The target is acylphosphatase from Bacillales.

Target sequence: MEKNEVAHVIVSGRVQGVGFRYHTQFLANQLHIRGWVRNNDDGSVEVMAEGEQKAMEKFIAGLKKGPSRFAKVTDVYIEYLPNQEHFKDFRVLY

Starting antibody Fv, numbered sequentially along each chain: VH: QVQLVQSGAEVKKPGASVKVSCKASGYEDDWLVIHWVRQAPGQGLEWMGYILFVVDLTKYNEKFRGKATMTSDTSASTAYMELSSLRSDDTAVYYCARLDVPTLSLDYWGQGTTVTVSS VL: DIVMTQSPSTLSASVGDRVTITCKASQDLSKYRAWYQQKPGKAPKLLISDTSKLQSGVPSRFSGSGSGTEFTLTISSLQPDDFATYFCQQSDYTTSTFGQGTKLEIK

Structure prediction before any mutation:
């Protein structure tokens, strides 16, 4: 009996070129969140995340804070998906 | 750049405890990861663990579980490490260091805090 | 647990020499490998991250390489300022391990 959530997250603001993807990967590994993170062409950062509800809450809270003074998160869009993805790890996609 | 300034040297008796502080300045945010590293006199570097400020999460080297307690005060950009039930073999220099997340290396180090445990 | 064995423990060399310090792990390593320099009474200083990436301000005579269970630090032409103790490190997202150190002494 597993209560995993799957979230599709779009982070907007000054979020590229500031280490956001690597910090997201580090945070995901600490919270046992699986999935991926990538830079979108429109300047946003896109995340697919899969994990336990409590871990997901912490993960998303961390994303909203941003990794540094150079990263300015202005908006976070979140869509929870009904199906599990069964990601094995958390990867940075290029 | 991050600067890490540690609290001053401590002399303690066996059985006491000590709390070492490590204040980050220059570039302070919630995503700091501070590692603690021990160096006994004439010995090498020994990794003790870290604290991730953003979610207040700690990871300990199992050797130091129960001996060390790592905490943080995010509003003060300060990490703490408390050593309990001190013994003479806890005499060492204790360093804090910042994790460079992309490389998982320790790019900024505090000056070290000497803890001396003697009867 | 990963055991990191650094060799040699002590290295005597002259100015101008090429020196190599080796770290061997008991298990296959990630690419997260680093080298530090420590002078007496001072905190360690990061020289090399990510196996071969020189930190800003580190002279180009320092280089790192390696893969699998073994990685090295090379100083191509030893200078007086390089007299120090050197430590290797391997990390993953949850743990870190240092080698025991190599004391580089000027002959």
């Amino acid at each position: 009996m597993e209560k995993n959530e799957v979230a599709h997250v779009i982070v907007s603001g000054r979020v590229q070129g500031v280490g956001f993807r690597y910090h997201t990967q580090f945070l995901a590994n600490q919270l046992h969140i699986r999935g991926w993170v990538r830079n979108n062409d429109d300047g946003s950062v896109e995340v697919m995340a899969e994990g336990e509800q409590k871990a997901m809450e912490k993960f998303i809270a961390g994303l909203k804070k941003g990794p540094s003074r150079f990263a300015k998160v202005t908006d976070v869009y979140i869509e929870y998906l009904p199906n599990q993805e069964h990601f094995k790890d958390f990867r940075v996609l290029y | 750049q991050v600067q890490l300034v540690q609290s001053g040297a401590e002399v303690k008796k066996p059985g006491a405890s000590v709390k070492v502080s490590c204040k980050a300045s220059g570039y302070e945010d919630d995503w700091l990861v501070i590692h603690w590293v021990r160096q006994a006199p004439g010995q090498g570097l020994e990794w003790m663990g870290y604290i991730l400020f953003v979610v207040d999460l700690t990871k300990y080297n199992e050797k130091f579980r129960g001996k060390a307690t790592m905490t943080s005060d995010t509003s003060a950009s300060t990490a703490y490490m408390e050593l309990s039930s001190l013994r003479s073999d806890d005499t060492a220099v204790y360093y804090c260091a910042r994790l460079d997340v992309p490389t998982l290396s320790l790019d900024y180090w505090g000056q070290g805090t000497t803890v001396t445990v003697s009867s | 647990d990963i055991v990191m064995t650094q060799s040699p423990s002590t290295l005597s060399a002259s100015v101008g020499d090429r020196v190599t310090i080796t770290c061997k792990a008991s298990q296959d390593l990630s690419k997260y490998r680093a080298w530090y320099q420590q002078k007496p009474g001072k905190a360690p200083k990061l020289l090399i991250s990510d196996t071969s990436k020189l930190q800003s301000g580190v002279p180009s005579r320092f280089s790192g390489s390696g893969s699998g269970t073994e990685f090295t630090l090379t100083i191509s032409s030893l200078q007086p300022d390089d007299f120090a103790t050197y430590f290797c490190q391997q990390s993953d997202y949850t743990t870190s391990t240092f080698g025991q150190g190599t004391k580089l002494e000027i002959k």

All structures and effects described here come from a computational model's assessment of the interface, not from measurement.

## Step 1: Heavy-chain L99->I

The heavy-chain mutation L99->I, in CDR-H3, is expected to reduce affinity. Both side chains rest against target F26, although the contact between heavy-chain D30 and target K65 disappears in the mutant. Isoleucine branches closer to the backbone than leucine, so it may fit the aromatic ring less well despite being similarly hydrophobic. The parent sequence, meaning the best design so far, keeps leucine.

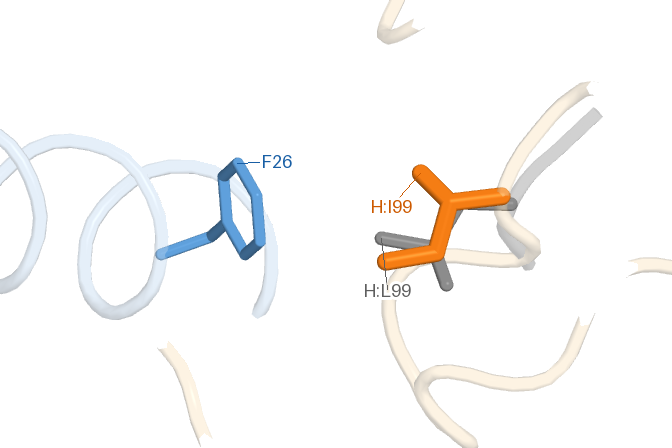
Heavy-chain L99->I beside target F26, with the old side chain in gray, the new one in orange and the target in blue. In every panel, a dashed line is a polar contact in that particular model; the discussion ignores those that don't recur across predictions.

## Step 2: Heavy-chain V55->L and P102->F

Together, heavy-chain V55->L in CDR-H2 and P102->F in CDR-H3 are predicted to be neutral. Residue 55 stays against target L27 while trading target K58 for G62, and phenylalanine meets target Y22 as proline does. Elsewhere, heavy-chain E28 gains a salt bridge to target R69, but the losses include a hydrogen bond from heavy-chain W31 to the target G62 backbone. These changes may offset one another, and neither mutation is kept.

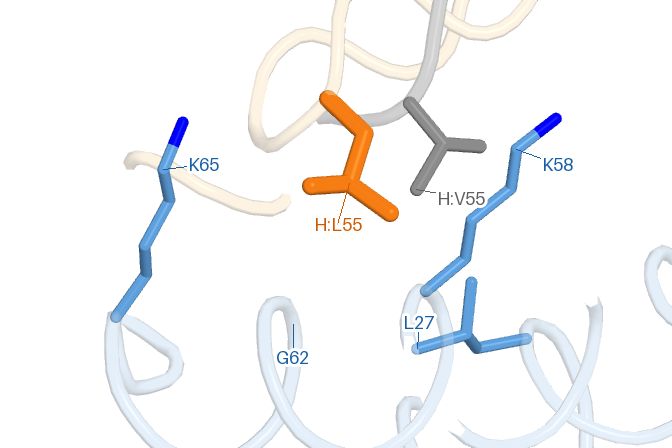
Heavy-chain V55->L with target L27, K58, G62 and K65.

## Step 3: Heavy-chain W31->E

A deleterious effect is predicted for heavy-chain W31->E in CDR-H1. Tryptophan lies among target H23, T24, L27, G62, L63, G66 and P67, with hydrogen bonding to the backbone of the glycines. Glutamate reaches only target P67 and S68. A smaller, charged side chain probably cannot replace the broad ring or its hydrogen-bond donor in this partly nonpolar site. Tryptophan stays.

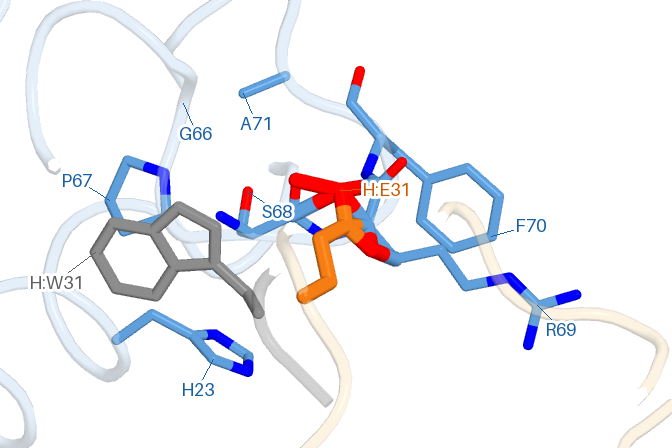
Heavy-chain W31->E with target H23 and the stretch from G66 to A71.

## Step 4: Heavy-chain Y27->K

Heavy-chain Y27->K, also in CDR-H1, is expected to leave affinity essentially unchanged. Tyrosine contacts target S68, whereas lysine lies against target R69. That arginine also gains a contact with heavy-chain D29 but comes near the like charge of heavy-chain R98. The aromatic ring appears dispensable here, yet lysine offers no advantage and is not adopted.

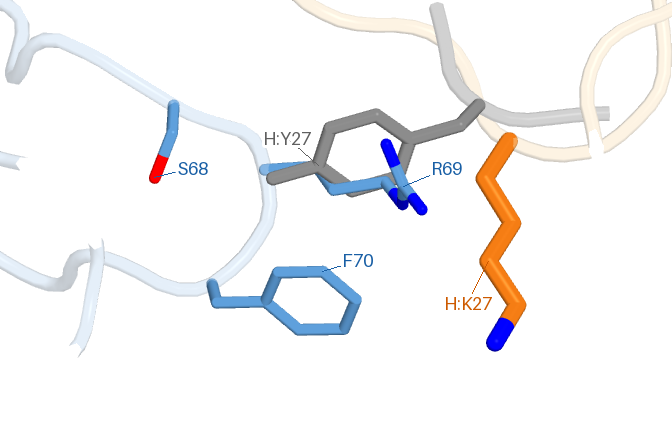
Heavy-chain Y27->K near target S68, R69 and F70.

## Step 5: Heavy-chain D30->P

The CDR-H1 mutation D30->P in the heavy chain is expected to enhance affinity. Aspartate sits against target K65, while proline only grazes target K65 and G66, and heavy-chain L52 loses its contact with target Q30. The contacts therefore do not explain the gain. One possibility is that proline, by restricting the backbone, favors a loop shape suited to the target. P30 enters the parent sequence.

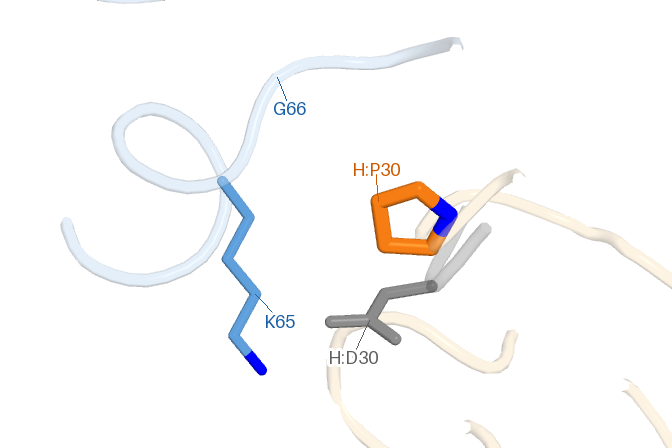
Heavy-chain D30->P beside target K65 and G66.

## Step 6: Heavy-chain W31->E and L99->M

Combining heavy-chain W31->E and L99->M is predicted to be strongly deleterious. Glutamate forms a hydrogen bond to target H23 and touches P67, but gives up tryptophan's contacts with target T24, L27, G62, L63 and G66. Methionine remains against target F26. Step 3 makes glutamate a likely contributor, although methionine's share cannot be separated. Both mutations are discarded.

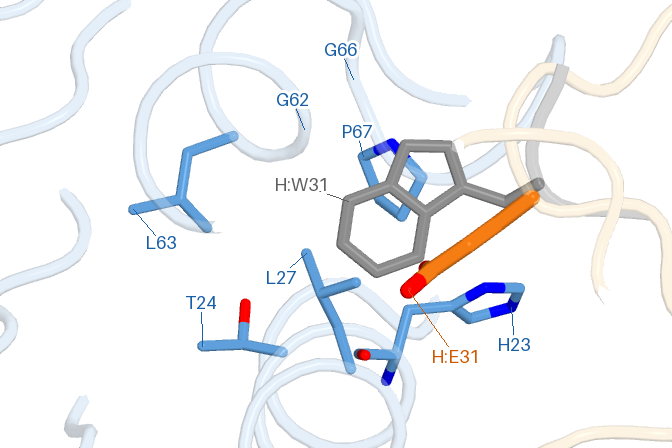
Heavy-chain W31->E among target H23, T24, L27, G62, L63, G66 and P67.

## Step 7: Heavy-chain Y27->R and L99->H

Heavy-chain Y27->R with L99->H is expected to reduce affinity sharply. In the current parent sequence, tyrosine leans on target R69, whereas arginine only skims target S68 and R69. Histidine still meets target F26, but light-chain Y93 loses its packing against target Q25. Charge repulsion at position 27 is possible, though lysine is tolerated there in step 4, so a polar histidine in a hydrophobic contact seems the likelier cause. Neither mutation is retained.

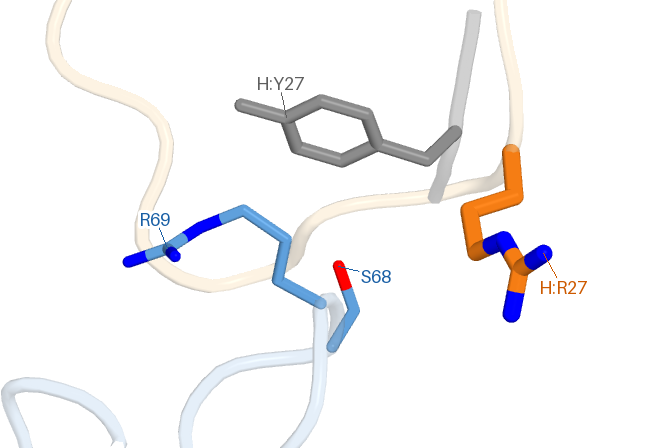
Heavy-chain Y27->R near target S68 and R69.

## Step 8: Heavy-chain Y27->Q and W31->I

A large reduction in affinity is expected when heavy-chain Y27->Q accompanies W31->I. Glutamine loses the contact with target R69 and finds no lasting replacement. Isoleucine keeps only target H23 from tryptophan's broad footprint, and its side chain cannot form hydrogen bonds. Although the effects are not isolated, this suggests that hydrophobicity alone is insufficient at position 31. The parent sequence is unchanged.

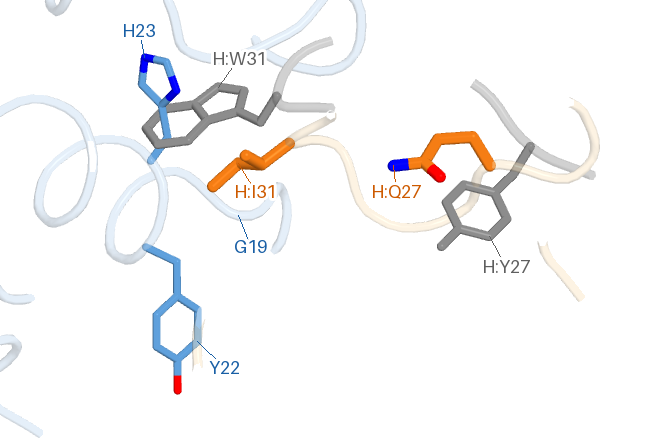
Heavy-chain W31->I and Y27->Q with target G19, Y22 and H23, the old binder superimposed on the new pose.

## Step 9: Heavy-chain W31->Q and V33->M

The heavy-chain pair W31->Q and V33->M, both in CDR-H1, is predicted to be highly deleterious. In the parent sequence, tryptophan spans the site between target H23 and P67, and valine touches target F26. The mutant cannot be placed reliably on the target, so its contacts offer no explanation. Loss of the ring, crowding by the longer methionine, or both could be responsible. The pair is dropped.

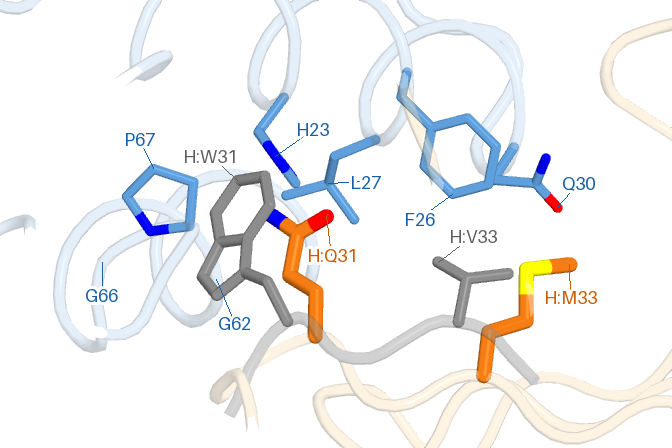
Heavy-chain W31->Q and V33->M with target H23, F26, L27, Q30, G62, G66 and P67.

## Step 10: Heavy-chain P30->Y and L99->F

Introducing heavy-chain P30->Y and L99->F is expected to reduce affinity. Tyrosine makes fuller contact with target K65 than proline does, and phenylalanine keeps the contact with target F26. However, heavy-chain L104 parts from target F26, and heavy-chain V54 from target G62. The larger ring at position 99 may displace a neighbor, while removing proline may undo the benefit of step 5. Neither mutation is carried forward.

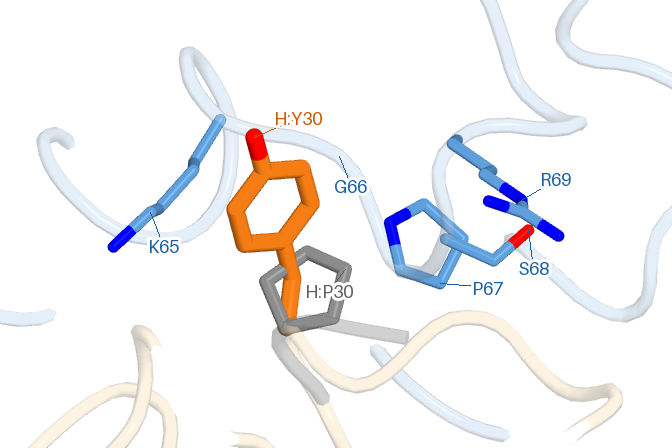
Heavy-chain P30->Y alongside target K65 through R69.

## Step 11: Heavy-chain V101->I and light-chain Y93->F

Heavy-chain V101->I in CDR-H3 and light-chain Y93->F in CDR-L3 are jointly predicted to be beneficial. Isoleucine keeps valine's contacts with target Y22, H23 and F26. Phenylalanine gives up tyrosine's hydrogen bond to target Q25, but still lies against target Q25, F26 and N29 and retains the hydrogen bond from its backbone to target Q30. No new contact accounts for the gain; a more snug, nonpolar environment around target F26 is plausible. Both mutations join the parent sequence, with neither credited alone.

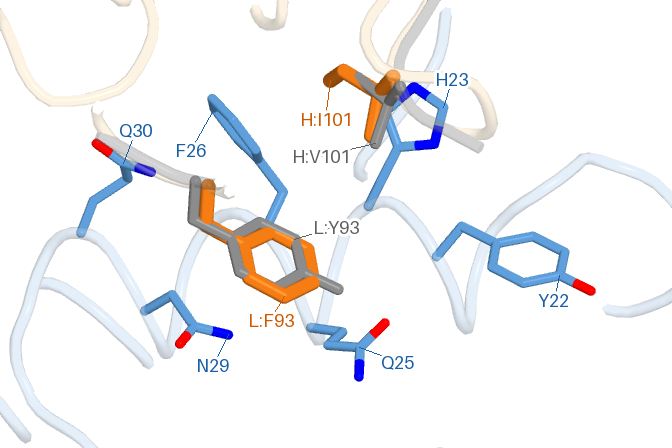
Light-chain Y93->F and heavy-chain V101->I with target Y22, H23, Q25, F26, N29 and Q30.

## Step 12: Heavy-chain E28->D

Shortening a CDR-H1 side chain through heavy-chain E28->D is predicted to be neutral. Either acid makes only glancing contact with target R69. Nearby, heavy-chain D29 gains a contact with target S68 as heavy-chain Y27 loses its contact with target R69. With the charge preserved, side-chain length seems to matter little at this edge of the interface. Glutamate remains.

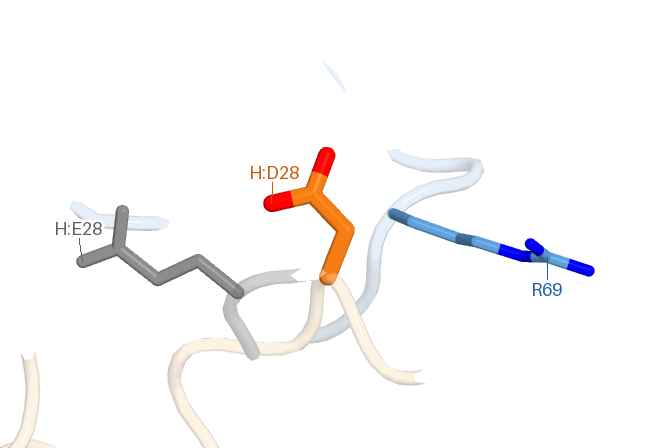
Heavy-chain E28->D near target R69.

## Step 13: Light-chain T94->D

Light-chain T94->D, in CDR-L3, is expected to reduce affinity. Threonine just brushes target Q30, and aspartate has no persistent contact with the target. So small a difference hardly explains the result. The new charge may be unfavorable near the interface, or it may disturb the loop that presents light-chain F93. Threonine is retained.

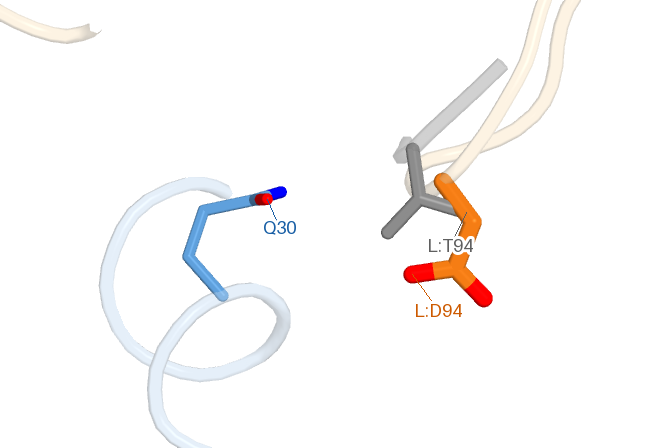
Light-chain T94->D near target Q30.

## Step 14: Heavy-chain W31->Y and L52->F

Making heavy-chain W31->Y in CDR-H1 together with L52->F in CDR-H2 is expected to enhance affinity. Tyrosine preserves tryptophan's current contacts with target H23, L27, G62, G66 and P67, while the hydrogen bond moves from the backbone of target G66 to that of G62. Phenylalanine keeps target F26 and Q30 and also reaches L27.

Some contacts lapse: heavy-chain V54 with target K65, heavy-chain V55 with target L27, and heavy-chain I101 with target Y22. The two rings may compensate by fitting well together around target L27, although their separate contributions are unknown. Both mutations pass into the parent sequence.

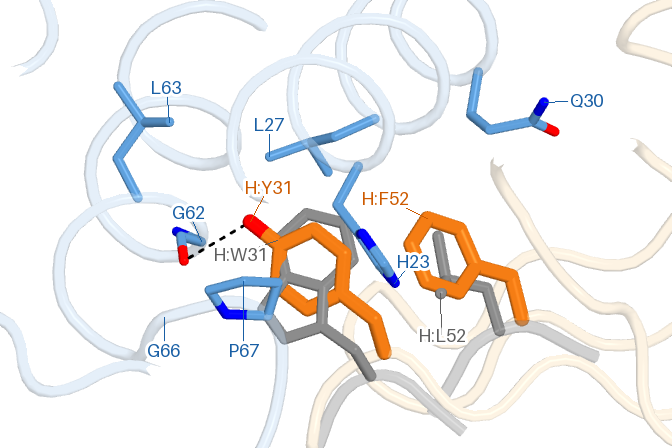
Heavy-chain W31->Y and L52->F with target H23, L27, Q30, G62, L63, G66 and P67.

## Step 15: Heavy-chain V55->F

No appreciable change in affinity is expected from heavy-chain V55->F in CDR-H2. Valine now contacts target L31, whereas phenylalanine lies against target K58, and heavy-chain D29 gains a hydrogen bond to the target R69 backbone. As in step 2, a larger side chain here appears to exchange contacts without net benefit. Valine stays.

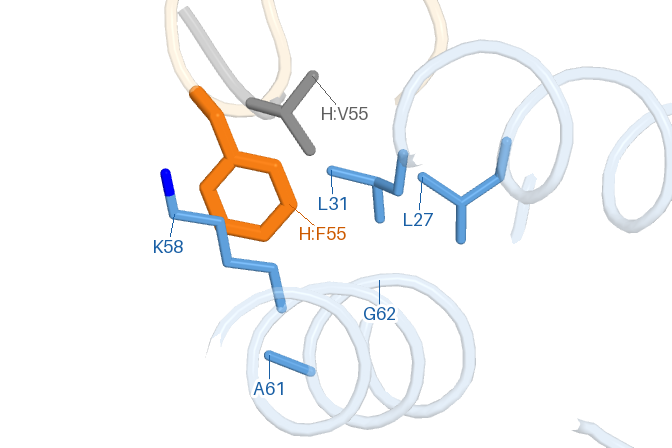
Heavy-chain V55->F with target L27, L31, K58, A61 and G62.

## Step 16: Heavy-chain F52->L and P102->I

The heavy-chain reversion F52->L, combined with heavy-chain P102->I, is predicted to be strongly deleterious. Leucine loses target L27, and isoleucine keeps target Y22 but lacks proline's contact with target H23. Heavy-chain V55 regains target L27 and the heavy-chain V54 backbone forms a hydrogen bond to target K65, apparently without making up the loss. Heavy-chain Y31 may need the larger neighbor at position 52, or proline may help shape CDR-H3, though its replacement is tolerated in step 2. Neither mutation is kept.

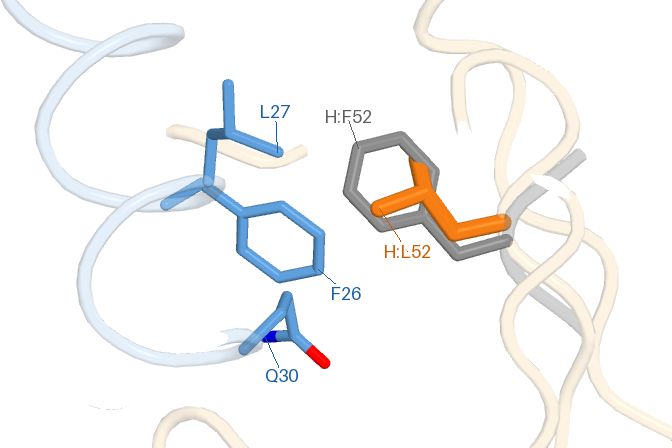
Heavy-chain F52->L beside target F26, L27 and Q30.

## The resulting design

The best design overall is the parent sequence established in step 14. It carries heavy-chain D30->P, W31->Y, L52->F and V101->I with light-chain Y93->F, a combination expected to enhance affinity greatly over the starting antibody. Its interface is predicted with confidence.

Final sequence: VH: QVQLVQSGAEVKKPGASVKVSCKASGYEDPYLVIHWVRQAPGQGLEWMGYIFFVVDLTKYNEKFRGKATMTSDTSASTAYMELSSLRSDDTAVYYCARLDIPTLSLDYWGQGTTVTVSS VL: DIVMTQSPSTLSASVGDRVTITCKASQDLSKYRAWYQQKPGKAPKLLISDTSKLQSGVPSRFSGSGSGTEFTLTISSLQPDDFATYFCQQSDFTTSTFGQGTKLEIK

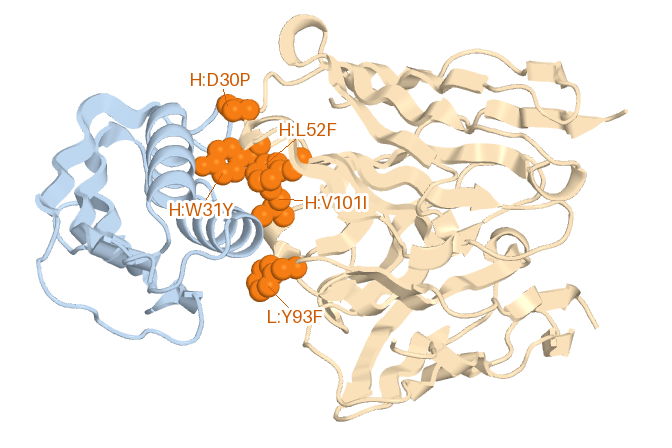
The whole final complex, with the target in pale blue, the binder in pale orange and the side chains that differ from the start as orange spheres.

## What this target wants from a binder

The predictions favor a hydrophobic enclosure around the helical target residue F26, built from heavy-chain V33, F52, L99, I101 and L104 and light-chain F93. Shape appears to matter: heavy-chain position 99 prefers leucine to isoleucine, and methionine, histidine and phenylalanine there occur only in pairs predicted to be deleterious. Flanking this patch, heavy-chain P102 covers target Y22 and H23, while heavy-chain Y50 and the light-chain F93 backbone form hydrogen bonds to target Q30.

At heavy-chain position 31, the predictions favor an aromatic side chain that can donate a hydrogen bond to the target backbone at G62 or G66. Tryptophan serves, and tyrosine paired with heavy-chain F52 fares better. Proline is favored at heavy-chain position 30, whereas the substitutions tried at heavy-chain positions 27, 28 and 55 offer no predicted gain. The models argue against acidic, amide or aliphatic replacements for the ring at heavy-chain position 31, against aspartate at light-chain position 94, and against giving up heavy-chain F52 and P102 together.